The target is a bacterial protein annotated as a putative auto-transporter adhesin head GIN domain-containing protein.

Target sequence: MLHKIIKGIAPVFAIAAAFGTAACDGNISINGEKGVPLAELETEGKSPTGIALAGPDSVVVKDGGTLRIDVAGDPEAVAALRFTLDDKTLGIMRKKGAYDGDEKATVTVTLPGLEKLVVAGSGTVDANSLAGESEVTIAGSGTAKVARVDSSKHEVTIAGSGSYRAAGKVDNLELTVAGSGSADMAELYAETAEVTIAGAGDASFASNGTVKATVMGSGTVAVKGDAKCTIKSMGSGTLKCDRGEAQATAGNAGSGDSPPTPPTPPSAPEAPAAPEAPSKPE

Starting binder sequence: VSDELEAVLRFLKAVIEFFARNAGGNGDDGDEMREVARKVARKLIKILREIRRFFGDDDDEDAARRRRRR

The two are predicted to dock like this:
Amino acid sequence: MLHKIIKGIAPVFAIAAAFGTAACDGNISINGEKGVPLAELETEGKSPTGIALAGPDSVVVKDGGTLRIDVAGDPEAVAALRFTLDDKTLGIMRKKGAYDGDEKATVTVTLPGLEKLVVAGSGTVDANSLAGESEVTIAGSGTAKVARVDSSKHEVTIAGSGSYRAAGKVDNLELTVAGSGSADMAELYAETAEVTIAGAGDASFASNGTVKATVMGSGTVAVKGDAKCTIKSMGSGTLKCDRGEAQATAGNAGSGDSPPTPPTPPSAPEAPAAPEAPSKPE
Amino acid sequence: VSDELEAVLRFLKAVIEFFARNAGGNGDDGDEMREVARKVARKLIKILREIRRFFGDDDDEDAARRRRRR
Repeated sequence: MLHKIIKGIAPVFAIAAAFGTAACDGNISINGEKGVPLAELETEGKSPTGIALAGPDSVVVKDGGTLRIDVAGDPEAVAALRFTLDDKTLGIMRKKGAYDGDEKATVTVTLPGLEKLVVAGSGTVDANSLAGESEVTIAGSGTAKVARVDSSKHEVTIAGSGSYRAAGKVDNLELTVAGSGSADMAELYAETAEVTIAGAGDASFASNGTVKATVMGSGTVAVKGDAKCTIKSMGSGTLKCDRGEAQATAGNAGSGDSPPTPPTPPSAPEAPAAPEAPSKPE
Repeated sequence: VSDELEAVLRFLKAVIEFFARNAGGNGDDGDEMREVARKVARKLIKILREIRRFFGDDDDEDAARRRRRR
């Protein structure tokens, strides 16, 4: 096993081929897992615009001039943290088989401009701002909160039962909710929005422009403001707009009987709740 | 990969398979439903690949070790 770069991100390692010698300093694989403890992470000269959290821990993102990473919380949870860092993204995770108690770590990241968040698992990310063409992904039951989004395009995907909360102003919102998650963006203004809900998820935001929603299942979209709203519903989903009725589109049956609704997705296996301590090691 | 991340990956895979079954249905009656299911499945596949890229299981990958050969 020689100069083993994590295969799943081989293009990133190829781009970071300048790491040829440095990878042995910053990307030591521990038991076949990616990431290094914070003390071994090489941050000098790096300015990522993305943060990806895997697992149950908490991340707080603050605006600041240069990349800083501080950790606090339960000592065993902190000791289990592993970090990756390339030109674009700081990854935060726990080593495999790590600490299985309920206590958590908090990672505080300071960086000048955040554009992308990924929450995979049950953890939380609380960020002061997102800018540029921004993207938020929540896979599982975790939570992301952004105090201020100021973006031309803001793309949000919630797969599972997680939650997104945001405020600010965007030109174009693209939201996908697959499952039963929620996007509480009532203080987010979007000039145009395209929303897809597959399942029983919910979304809310403000708009005076154009909103198009596609709902497969029983989810709801609530829009405050004077937006022109259009819905395509395949099930019992609804789009509620303050000033007007959503215009029905061709997916809408006119009979008093709903078309046969597709079965609710068999519960997407619920995202793991707060991680249980593994009840038995394998 | 941690136990929780493995659970998330299994969860995503199950959701993708659910929507792929609905995308591959038969007949004309469900063309709009199949198209939405296909679109959702495609987006979730992209997300699954991205999560695997950032955190992924290295059992099928030997690239991480290549950098330690010096």

Every structure and binding effect described here is predicted by computation rather than measured.

Q: Binder F18, in helix 1, grazes target P263, and binder E61, in helix 3, grazes target K34. What would you expect from F18W with E61Y?

A: Expect roughly unchanged binding. The pose shifts, W18 rests against target M216, P262, P263 and P266, and Y61 finds no lasting partner. The added contacts lie mostly on the target's proline-rich tail, which may be too mobile to reward them.

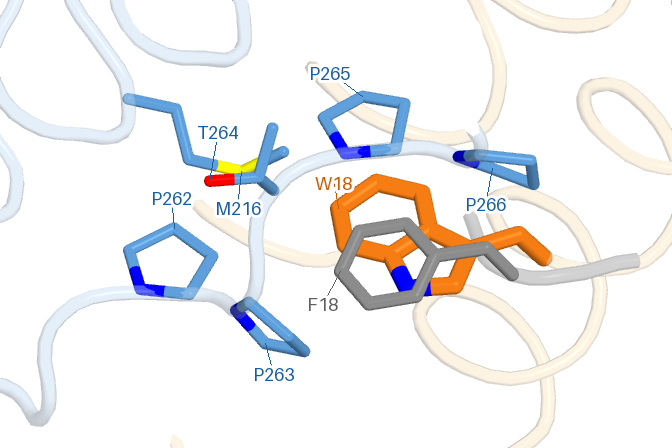
F18W beside target M216 and P262 to P266, with the old side chain gray, the new one orange and target residues blue. In every panel, a dashed line is a polar contact in that particular model; some don't hold up in repeat predictions, and the text doesn't count them.

Q: Binder F18 only brushes target P263. Does the F18V variant hold the target more tightly?

A: Seemingly not; its predicted grip stays similar. V18 meets target P269 in a shifted pose. With both larger and smaller side chains tolerated, this position probably contributes little.

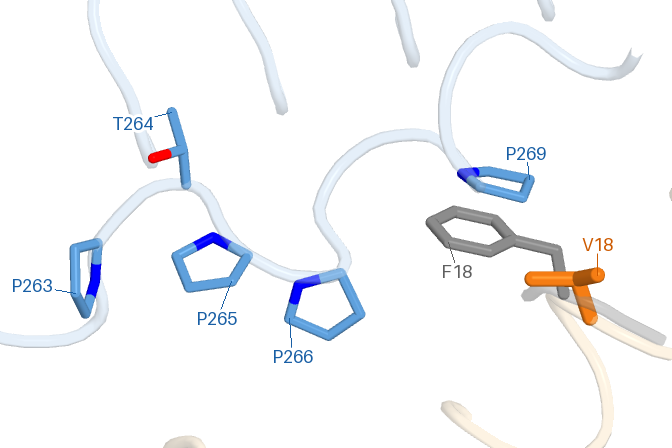
F18V with target P263 to P266 and P269.

Q: Binder R65, in helix 3, has no stable contact with the target. Is R65Y affinity-enhancing, affinity-reducing or affinity-neutral?

A: Affinity-neutral, by prediction. Y65 also stays clear of the target, which likely explains why trading a charge for a ring matters so little.

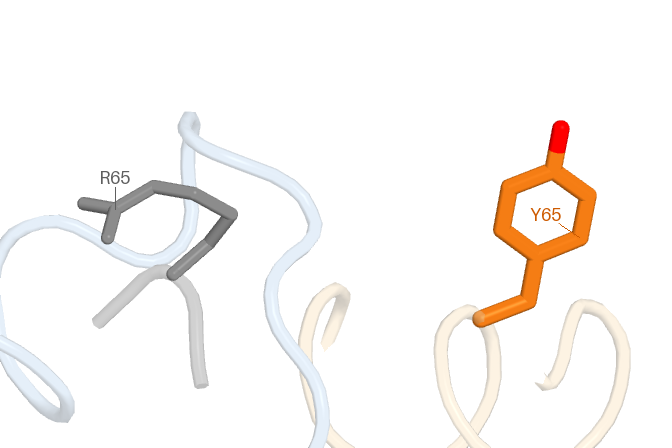
R65Y, with the old binder laid onto the new pose and no target residue near enough to draw.

Q: Binder N22, in helix 1, makes no consistent target contact. Does the N22L variant lose affinity?

A: No, it is predicted to gain affinity, and it becomes the working design. The pose shifts and L22 just reaches target M216. Leucine suits a nonpolar methionine neighbour and favors a helix more than asparagine does. Either could help, but so faint a contact does not explain the gain by itself.

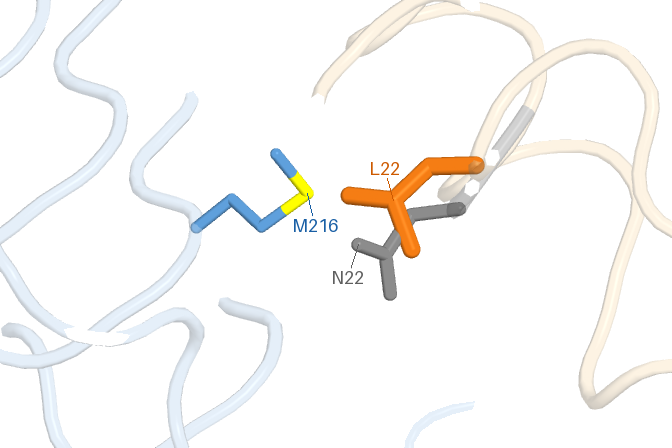
N22L with target M216.

Q: Binder F11, in helix 1, lies against target A159 and G160, while binder E61 now has no regular partner. What would you expect from F11W with E61H?

A: Expect about the same binding. W11 keeps both contacts, adds target T264 to P266, and hydrogen-bonds to the backbone of P263 and T264. H61 stays free, and binder L12 leaves target A139. That loss may offset the additions, or the tail may again offer little.

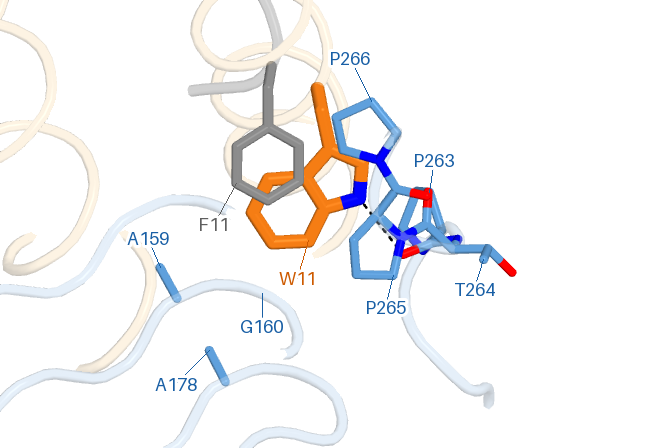
F11W with target A159, G160, A178 and P263 to P266.

Q: Binder I47, in helix 2, sits against target T137 and T157. Does the I47L variant hold on more tightly?

A: Seemingly not; its predicted grip loosens, and the mutation is dropped. L47 retains target T137 but loses T157 as the pose shifts. The two side chains are equal in size, so shape is the likely cause: isoleucine branches nearer the backbone and appears to span both threonines better.

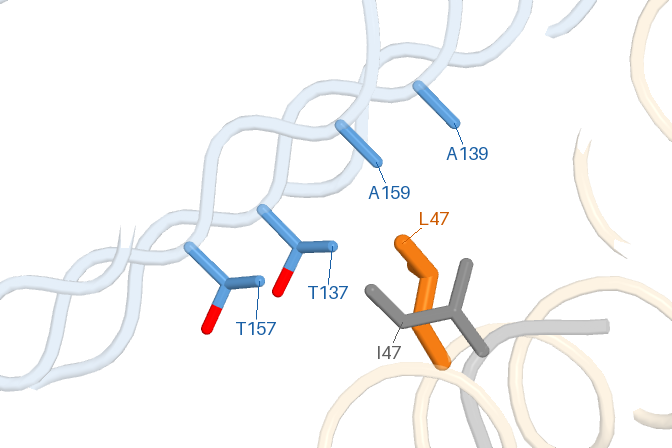
I47L with target T137, A139, T157 and A159.

Q: Binder D3 and K13, both in helix 1, have no lasting target contacts. How would you categorise D3V with K13Q?

A: Affinity-neutral in the model. Neither V3 nor Q13 engages the target, so the two charges removed were probably doing little at the interface.

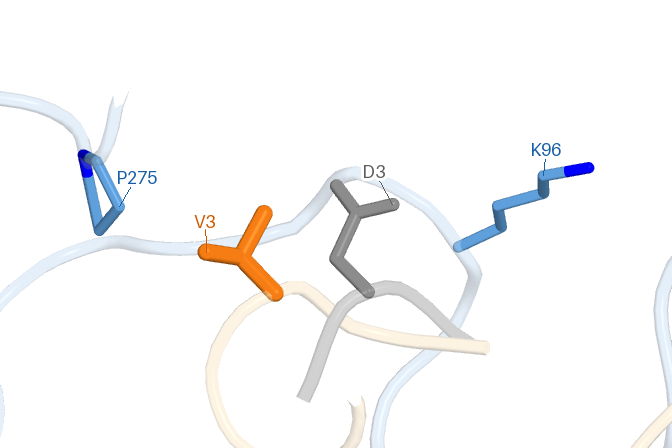
D3V with target K96 and P275.

Q: Binder F55, in helix 2, covers target A52, L53, A54, G91 and M93. Does the F55Y variant lose affinity?

A: Yes, the model predicts a loss, so F55 stays. Y55 hydrogen-bonds to the backbone of target A52, A54 and I92, but its packing shrinks to A54 and M93. Binder E6 also gains a salt bridge to target K96. Burying a hydroxyl means stripping away its water, and the new bonds apparently repay neither that cost nor the poorer fit on this nonpolar patch.

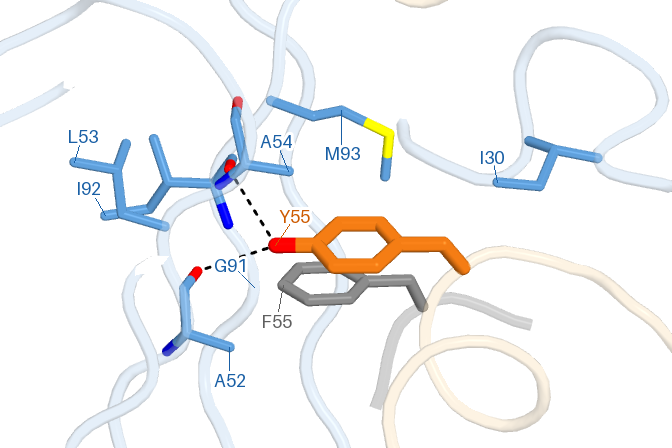
F55Y with target I30, A52 to A54 and G91 to M93.

Q: Binder V1, at the N-terminus, skims target P56 and R94 to K96, and binder F54, in helix 2, rests on target A52 and T89. What would you expect from V1M with F54I?

A: Expect stronger binding, probably; both mutations join N22L in the working design. M1 lies along target R94, and their backbones share a hydrogen bond. I54 keeps target A52 and T89 and adds a hydrogen bond to T84 through its backbone.

In the shifted pose, binder R53 forms a salt bridge with target D86. Target E135 loses both its salt bridge to binder K46 and its unfavorable closeness to binder E50, while binder I51 leaves target A120. Better seating at this end of the binder may explain the gain, but neither mutation is tested alone, so neither can take the credit.

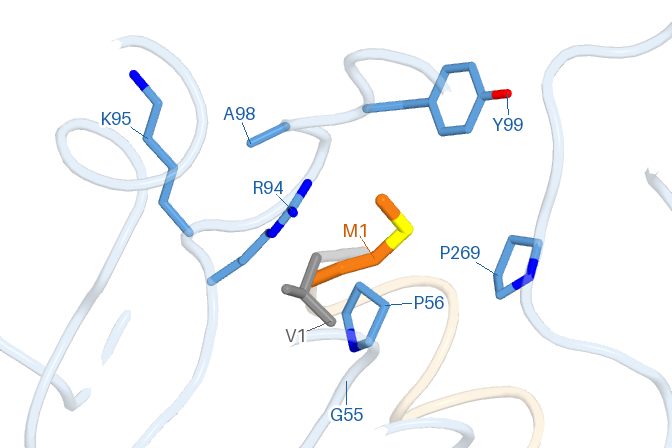
V1M with target G55, P56, R94 and K95.

Q: Binder F11 now touches target A159, G160 and P263 to P265. Binder R53, in helix 2, pairs with target D86 but sits near the like-charged target K116. Does F11M with R53H hold on more tightly?

A: Seemingly not; the modelled grip stays similar. M11 trades the tail for target A139, and H53 makes a backbone hydrogen bond with target K34. The salt bridge and the K116 repulsion both disappear, perhaps cancelling out, though binder E50 returns to the vicinity of target E135.

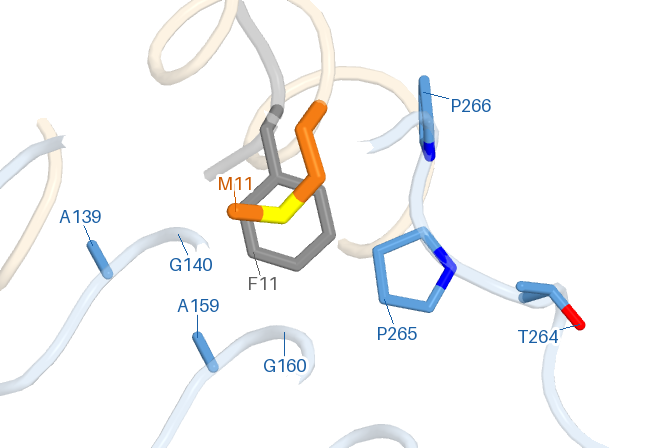
F11M with target A139, G140, A159, G160 and T264 to P266.

Q: Binder V8, in helix 1, nestles against target A120 and A139. How would you categorise V8I?

A: Predicted affinity-neutral. I8 keeps both alanines and also reaches target G121 and P269. The site seems to have room for an extra carbon without needing it.

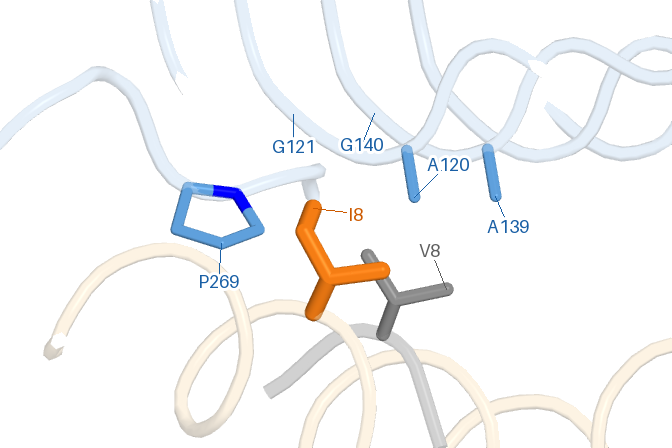
V8I with target A120, G121, A139, G140 and P269.

Q: Binder F11 spans target A159, G160 and P263 to P265. Does F11M on its own lose affinity?

A: No, predicted affinity is preserved. M11 contacts target A139 and A159. A flexible nonpolar chain apparently serves as well as a ring on these alanines, and the tail contacts look dispensable.

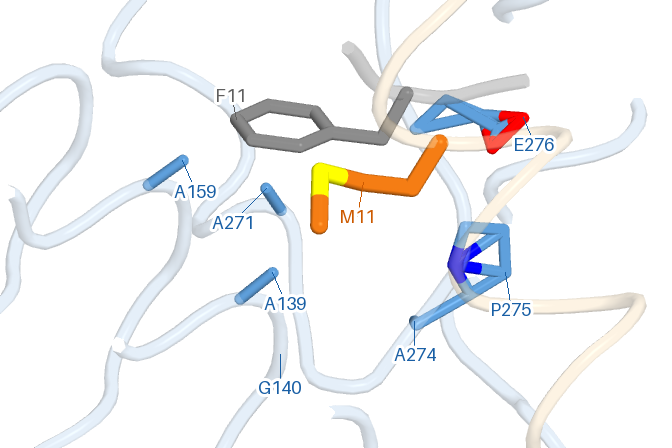
F11M with target A139, G140, A159 and A274 to E276.

Q: In helix 1, binder V8 touches target A120 and A139, and binder V15 touches target P263. What would you expect from V8I with V15F?

A: Expect little change in binding. I8 adds target G121, and F15 reaches the strand residues A159 and A178. Binder K46 regains its salt bridge with target E135, while binder K43 slips off target T157. The larger side chains may simply exchange some contacts for others.

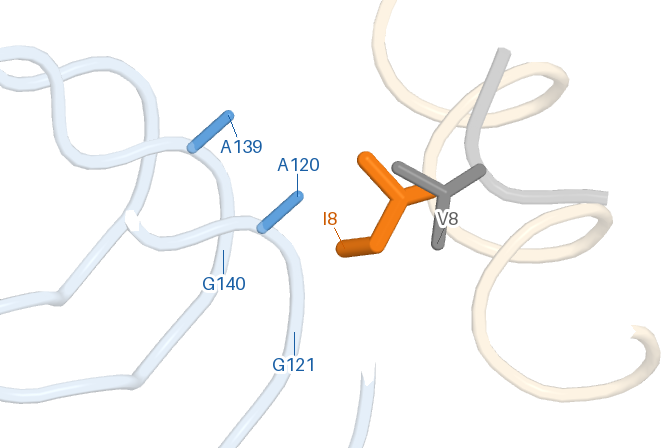
V8I with target A120, G121, A139 and G140, the old binder laid onto the new pose.

Q: Binder I51, in helix 2, leans on target V118, and binder D57, in a loop, grazes target S29. Does I51V with D57P hold on more tightly?

A: Seemingly not; the computed grip is much the same. The shorter V51 hardly reaches target V118, and P57 has no stable contact. Either these contacts are minor or a stiffer loop makes up for weakening them.

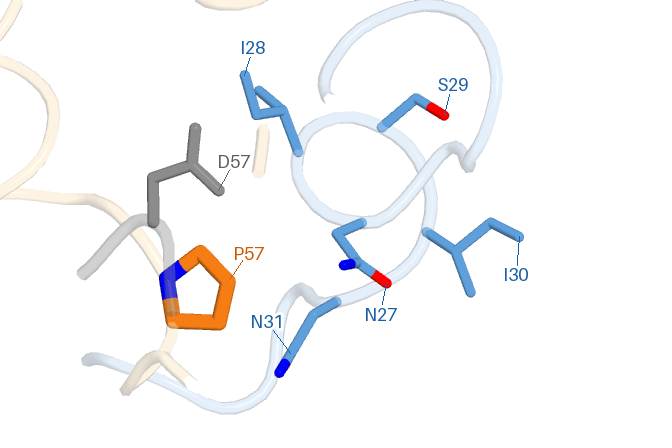
D57P with target N27 to N31.

Q: Binder V15 rests on target P263, and binder D62, in helix 3, has no regular partner. How would you categorise V15F with D62R?

A: Affinity-neutral, as modelled. R62 stays off the target. F15 again settles on target A159 and A178, and binder K43 again loses target T157. The repetition suggests that the ring tilts the binder, gaining one contact at the expense of another.

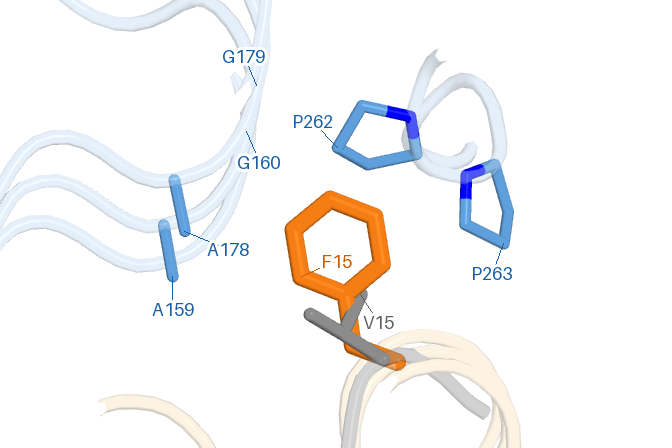
V15F with target A159, G160, A178, G179, P262 and P263.

Q: Binder F11 contacts target A159, G160 and P263 to P265, while binder G30, in a loop, has no lasting contact. Does F11M with G30D lose affinity?

A: No, affinity is predicted to hold. M11 touches only target A139, D30 remains unengaged, and binder L22 settles onto target M216. The exact partners of position 11 appear to matter little.

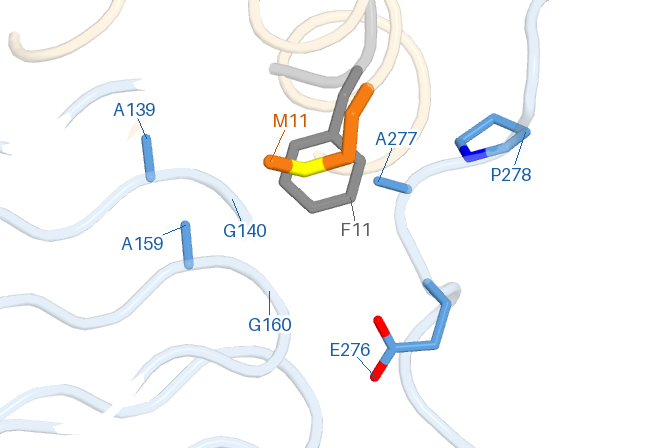
F11M with target A139, G140, A159, G160 and E276 to P278.

Q: Binder M33, in helix 2, lies against target M216. What would you expect from M33I?

A: Expect roughly unchanged binding, so the working design keeps M33. I33 touches target M216 and M234. Either nonpolar side chain probably covers this methionine surface well enough.

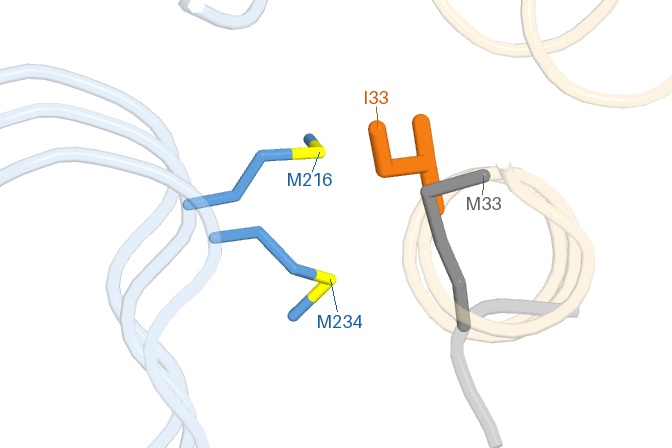
M33I with target M216 and M234.

The best design overall carries V1M, N22L and F54I. It is predicted to bind far better than the starting binder, and its interface is modelled with confidence.

Final binder sequence: MSDELEAVLRFLKAVIEFFARLAGGNGDDGDEMREVARKVARKLIKILREIRRIFGDDDDEDAARRRRRR

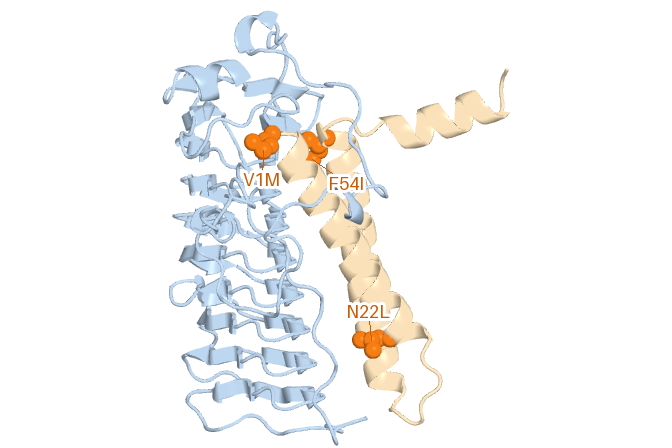
The final complex, with the target pale blue, the binder pale orange and the side chains that differ from the start as orange spheres.

The predictions favor a binder that lays nonpolar side chains from two helices across target strands rich in alanine and threonine. The clearest preferences are in helix 2: phenylalanine at binder position 55, over the patch around target A54 and M93, and isoleucine at 47, across target T137 and T157. They also favor leucine at binder position 22, near target M216, and the combination of M1 by target R94 with I54 on target A52 and T89.

Binder positions 8, 11, 15, 18, 33 and 51 accept the nonpolar alternatives tried. Predicted salt bridges border the nonpolar contacts: binder E6 with target K96, K39 with target E194, K43 with target E155 and E174, E50 with target K116, and R53 with target D86. Their individual value is not isolated, and the last can be lost in a double mutant without a predicted penalty.

The predictions argue against a hydroxyl on the ring at binder position 55 and against leucine's branching at 47. They show no benefit from extra contacts with the target's proline-rich tail or from the mutations tried in binder helix 3.